# Reading a nanobody interface one swap at a time

The surface this nanobody covers is a loop, with neighboring helices and a strand, on a putative uroporphyrin-III c-methyltransferase from Lactobacillales. Every structure here is a computed model, so every binding outcome is a prediction rather than a measurement.

Target: MTKIKLVRIYEHEQPAGYRILVDRLWPRGKSKKDANLDEWVKEIGPSTELRKWFNHDDTKYPEFRQKYIAELEHNPVTVSFVTRVKDELAKQDVLFLYGAKNKEHNQAVVLKEYVEQRL

Starting nanobody: QVQLQESGGGLVQAGGSLRLSCAASGNTDDIIGSGWYRQAPGKERELVAGIRINGEINYADSVKGRFTISRDNAKNTVYLQMNSLKPEDTAVYYCAVRKLTERPGFRTERYWGQGTQVTVSS

Predicted structure:
Amino acid sequence: MTKIKLVRIYEHEQPAGYRILVDRLWPRGKSKKDANLDEWVKEIGPSTELRKWFNHDDTKYPEFRQKYIAELEHNPVTVSFVTRVKDELAKQDVLFLYGAKNKEHNQAVVLKEYVEQRL
Amino acid sequence: QVQLQESGGGLVQAGGSLRLSCAASGNTDDIIGSGWYRQAPGKERELVAGIRINGEINYADSVKGRFTISRDNAKNTVYLQMNSLKPEDTAVYYCAVRKLTERPGFRTERYWGQGTQVTVSS
Repeated sequence: MTKIKLVRIYEHEQPAGYRILVDRLWPRGKSKKDANLDEWVKEIGPSTELRKWFNHDDTKYPEFRQKYIAELEHNPVTVSFVTRVKDELAKQDVLFLYGAKNKEHNQAVVLKEYVEQRL
Repeated sequence: QVQLQESGGGLVQAGGSLRLSCAASGNTDDIIGSGWYRQAPGKERELVAGIRINGEINYADSVKGRFTISRDNAKNTVYLQMNSLKPEDTAVYYCAVRKLTERPGFRTERYWGQGTQVTVSS
């Protein structure tokens, strides 16, 4: 059975699958060749305003989660993104690539939960 | 805008070989992947072989061991060497590239060639 996997783009080992970068900003220090993406869906990431407000502050994560979910529900690309992930899961694992150091408290965690509830 | 020109198709007997070429011209910046697809009459277009920007290659199960994808970055050209051809390989073969774009929404676009006919007689 195929699944959505969260993969930090800076990890040495990268599993096989359809590689979608879900950060709004290009990961610092990565070339296009090293990133080896299938897609970059920058607009699915949290807004610039929300990202700057969160500023990697773990104490803000519960509120960040709720704010980002609200953004996803009003984001014009969300339906297309979910559909794309669903279509690709029929063929292979889908990787949500992200740059954040905190693997447990980042936007990709929220996005994976959101998408999985709508498959 | 990128333009793709395929060549090398034709008629061949079963067991024979063909080599397809796809030359990319125009705006070839930001290509992150290239590949070959095929479409037989009455069927959906299917991936045959792909090659990513980092050189990773994948093949459809039906062509593994018989087909080889390669590329020449200096010429912006992707090749498909097709050996041990079978009648079921008969199809229009399409070259495709994926590019990163700065447009809103999904940040990739796919561009297609016009296709080249491959016919394998029994």

Numbering runs sequentially along each chain and follows no antibody scheme. The target's loop spans N36 to V41, with acidic D38 and E39 in the middle and lysines K32, K33 and K42 on its flanks. Each variant is compared with the reference, the best design so far.

1. Q: Assuming the I53W, R98Y variant were built, would it be predicted to outbind the reference? A: Probably not; it would fall short. In the reference, I53 in CDR2 rests against target K32 and K33, and R98 in CDR3 forms a salt bridge with target D38. Tryptophan adds bulk and tyrosine removes a charge, but the variant has no reliable pose, and neither swap can be singled out.

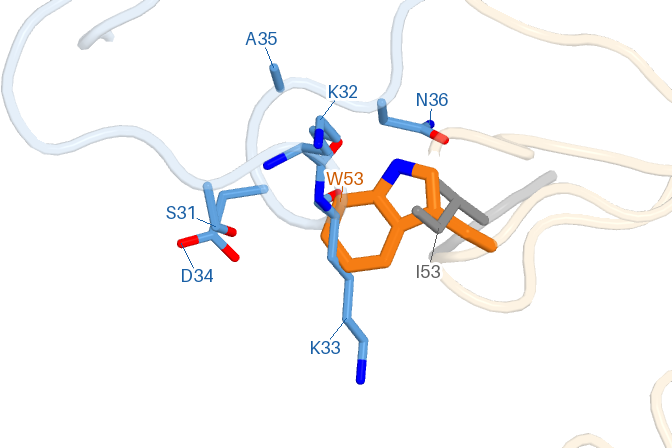
I53W laid onto the earlier pose, with the old side chain gray, the new one orange and target residues S31 to N36 blue. Each close-up shows one of several predicted models, with close polar atoms joined by dashes; the discussion ignores those that don't recur across predictions.

2. Q: Should R98I be considered a predicted gain-of-binding variant? A: No, it is predicted to lose binding. Isoleucine cannot replace arginine's salt bridge to target D38, and the binder's placement becomes uncertain. That acidic residue appears to need a positive partner here.

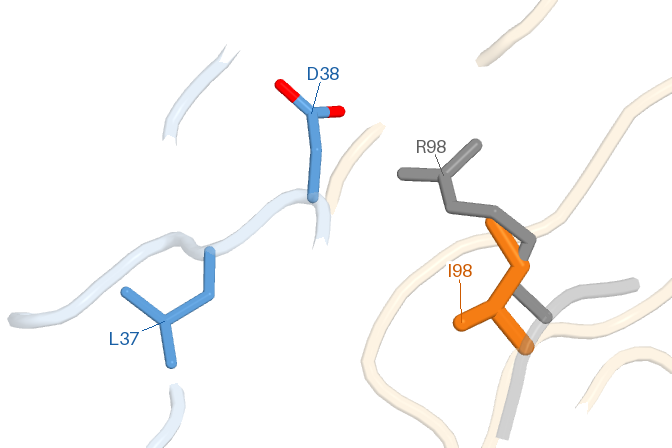
R98I beside target L37 and D38.

3. Q: Does R107G leave predicted binding unchanged? A: No, it goes up. R107 in CDR3 lies against target W40 and K42, makes a backbone hydrogen bond with W40 and pairs with target E43, but its charge sits near the like charge of K42. Glycine only grazes W40 and K42. Shedding the side chain may relieve crowding and repulsion, or let the loop bend more easily. R107G is carried forward.

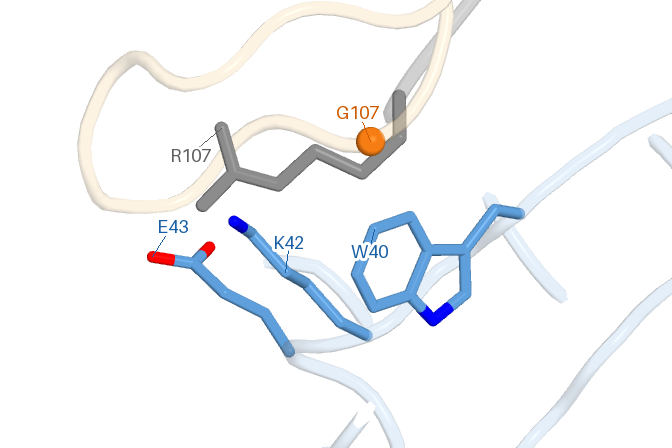
R107G beside target W40, K42 and E43.

4. Q: Might the R52Y, I53P variant be expected to bind more poorly? A: Yes, much poorer binding is expected. R52 in CDR2 forms a salt bridge with target D38, hydrogen-bonds to the backbone of target G17 and leans on target R19 and N36. Tyrosine lacks the charge, while proline may distort the loop where I53 meets target K32 and K33. No dependable pose emerges, and either swap could be responsible.

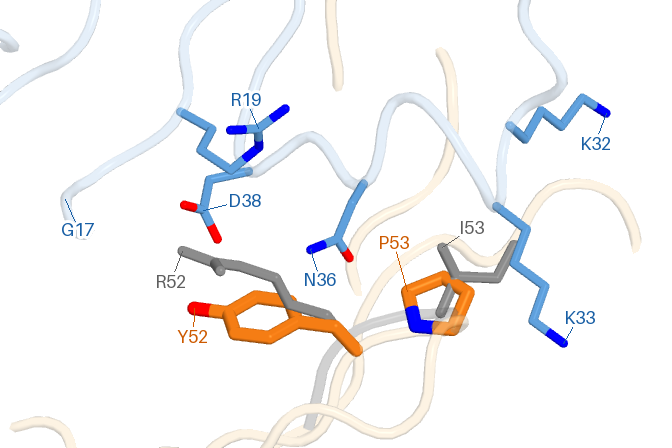
R52Y and I53P laid onto the earlier pose, near target G17, R19, K32, K33, N36 and D38.

5. Q: Is the predicted effect of R52T on affinity positive, negative, or null? A: Strongly negative. With I53 intact, replacing R52 is enough to leave the pose in doubt. Threonine is short and neutral, so losing arginine's charged reach to target D38 is a likely cause.

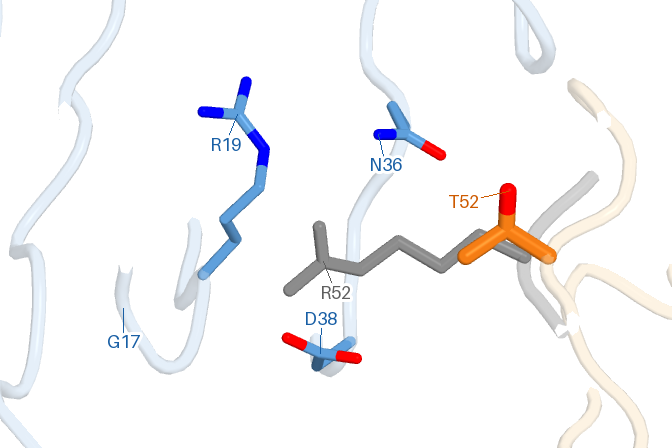
R52T laid onto the earlier pose, near target G17, R19, N36 and D38.

6. Q: Assuming the E56D, F106I variant were built, would it be expected to outbind the reference? A: Most likely, yes. E56 in CDR2 hydrogen-bonds to target N36, which the shorter D56 only brushes. F106 in CDR3 makes a backbone hydrogen bond to target K42, whereas I106 just skims target W40. Elsewhere, binder R52 trades target G17 and R19 for hydrogen bonds to N36, binder L100 meets target E39, and binder I32 leaves target L37. The gain may come from this rearrangement, though neither swap can take sole credit. Both are carried forward.

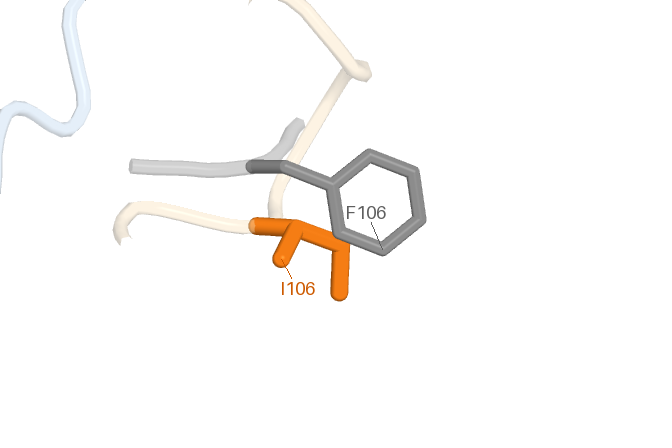
F106I with the old binder laid onto the new pose and no target residue close enough to draw.

7. Q: Should G107Y be considered a gain-of-binding variant? A: No, predicted binding falls steeply. In the current reference, G107 hydrogen-bonds backbone to backbone with target W40. Tyrosine gives up that bond, lying against target W40 and K42 and hydrogen-bonding to K42, while binder R52 loses its hydrogen bonds to target N36. The ring seems to disturb the fit well beyond its own site.

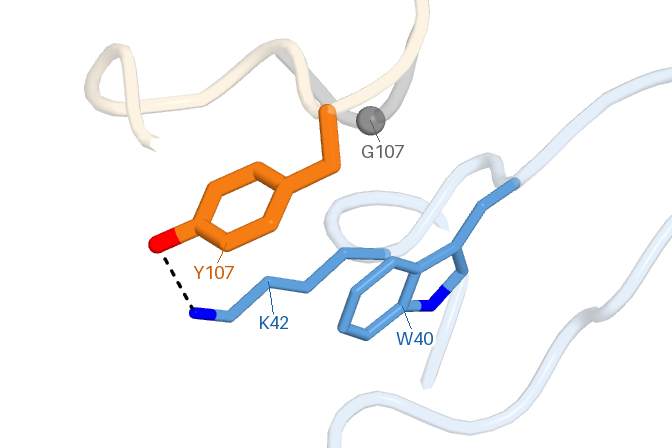
G107Y near target W40 and K42, with the old binder laid onto the new pose.

8. Q: Does I53L leave computed binding unchanged? A: No, it goes down. Leucine still touches target K32 and K33, but the pose shifts. Binder I32 slides from target D38 to L37, and binder R52 exchanges its hydrogen bonds to target N36 for contacts with target G17 and R19. Isoleucine branches closer to the backbone, a shape that may seat CDR2 better.

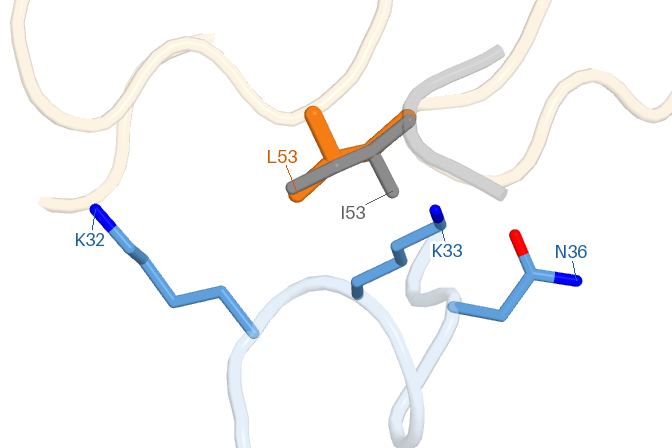
I53L beside target K32, K33 and N36.

9. Q: Might the I53K variant be expected to bind more poorly? A: Yes, far poorer binding is expected. Isoleucine can nestle against the hydrocarbon stems of target K32 and K33, whereas lysine brings a positive charge to an already positive patch. Repulsion is plausible, although there is no trustworthy pose to confirm it.

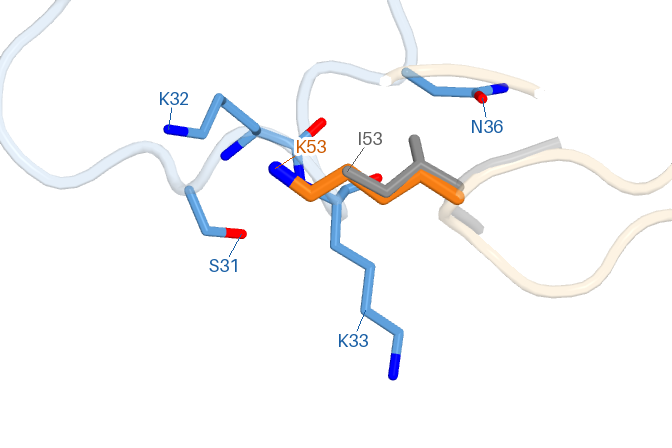
I53K laid onto the earlier pose, near target S31, K32, K33 and N36.

10. Q: Is the modelled effect of G107N on affinity positive, negative, or null? A: Negative, by a wide margin. Asparagine keeps glycine's backbone bond to target W40, presses against W40 and target K42, and hydrogen-bonds to the K42 backbone. However, binder L100 loses target E39, binder G105 loses its hydrogen bond to target R84, and binder R110 approaches that arginine's like charge. Even a modest side chain here appears to unsettle the rest of CDR3.

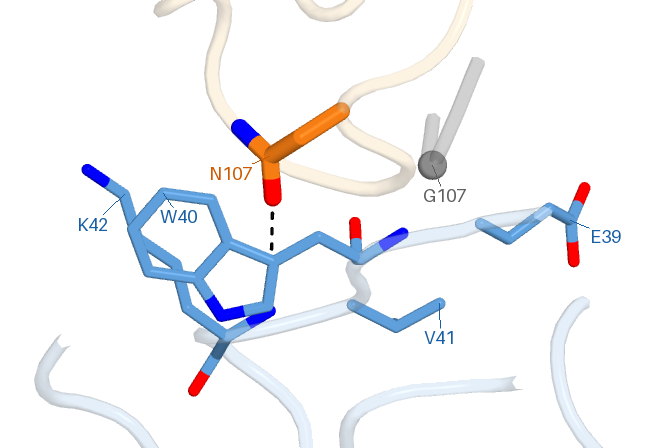
G107N beside target E39, W40, V41 and K42.

11. Q: Assuming the R52G variant were built, would it be predicted to outbind the reference? A: Probably not; it would fall far short. Glycine removes the side chain that hydrogen-bonds to target N36 and pairs with target D38, and the model finds no convincing placement. Those contacts evidently outweigh any cost of sitting near positive target R19.

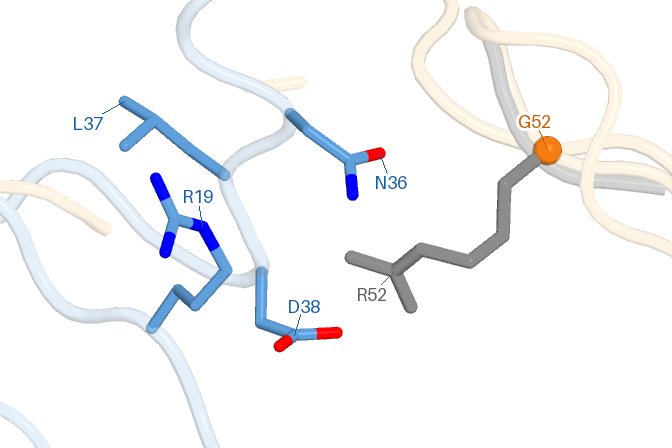
R52G laid onto the earlier pose, near target R19, N36, L37 and D38.

12. Q: Should T108S be considered a gain-of-binding variant? A: Yes, it is predicted to gain binding. Serine keeps threonine's contact with target E39 and adds a hydrogen bond to the backbone of target D38. Binder R98 also settles against D38 and hydrogen-bonds to target Y18. Dropping a methyl group while keeping the hydroxyl may let CDR3 sit closer. T108S is carried forward.

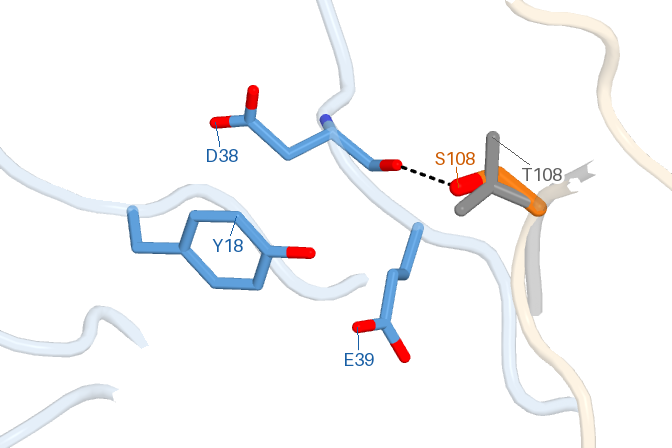
T108S beside target Y18, D38 and E39.

13. Q: Does G105R together with G107K leave predicted binding unchanged? A: No, it drops sharply. The backbone hydrogen bonds from binder G105 to target R84 and from binder G107 to target W40 disappear. R105 finds no lasting partner, K107 scarcely reaches target E39, and the contacts gained with T108S are lost. Added bulk or positive charge could be responsible, at either position.

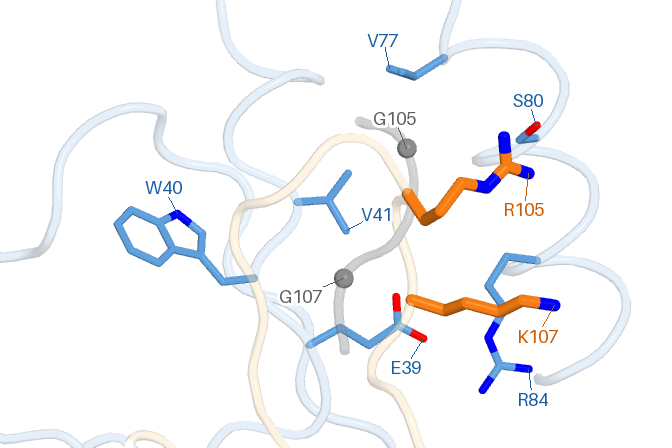
G105R and G107K with target E39, W40, V41, V77, S80 and R84.

14. Q: Might the T28I variant be expected to bind more poorly? A: No; predicted binding is similar. Neither threonine nor isoleucine keeps in touch with the target from this CDR1 position, which probably explains the indifference. The reference retains T28.

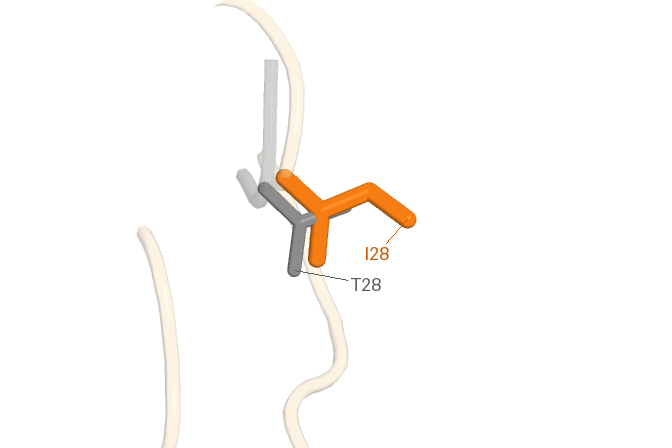
T28I, with no target residue close enough to draw.

15. Q: Is the computed effect of I32K on affinity positive, negative, or null? A: Strongly negative. Binder I32 in CDR1 rests on target D38, so lysine might seem to offer a salt bridge, yet the variant cannot be placed with confidence. Binder R52 and R98 already pair with D38, and another positive charge may crowd them while sacrificing compact packing.

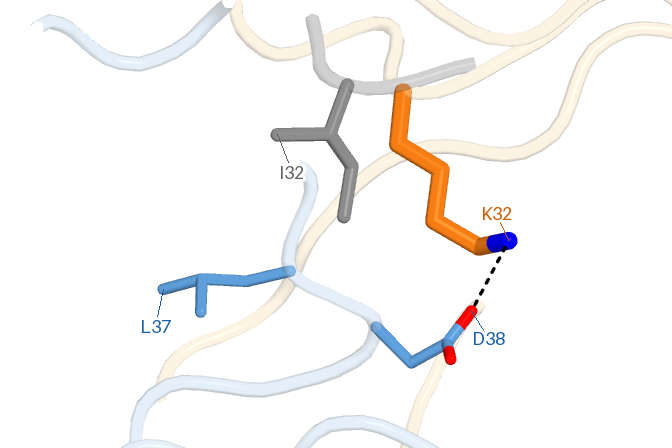
Binder swap I32K beside target L37 and D38.

The best design overall is variant 12, which carries E56D, F106I, R107G and T108S. It is predicted to bind far better than the start, and its interface is modelled with confidence.

Final nanobody: QVQLQESGGGLVQAGGSLRLSCAASGNTDDIIGSGWYRQAPGKERELVAGIRINGDINYADSVKGRFTISRDNAKNTVYLQMNSLKPEDTAVYYCAVRKLTERPGIGSERYWGQGTQVTVSS

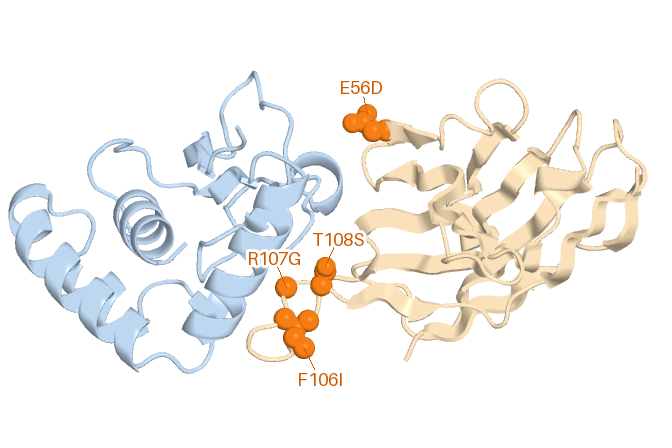
The final complex, with the target pale blue, the binder pale orange and side chains that differ from the start as orange spheres.

What does this target want? The predictions favor an interface built around target D38. Arginines at binder positions 52 and 98 pair with it while hydrogen-bonding to target N36 and Y18, respectively. Hydrophobic binder I32 rests against it, and a small serine at 108 bonds to its backbone. Against target K32 and K33, isoleucine at 53 is preferred even to leucine.

In CDR3, the predictions favor glycine at 107, whose backbone meets target W40. Glycine at 105 bonds to target R84 and seems worth keeping, though it is never changed alone. Binder D56 and I106 are supported only as a pair. Avoid removing either arginine, placing lysine at 32 or 53, or adding a side chain at 107, where new local contacts come with weaker predicted binding.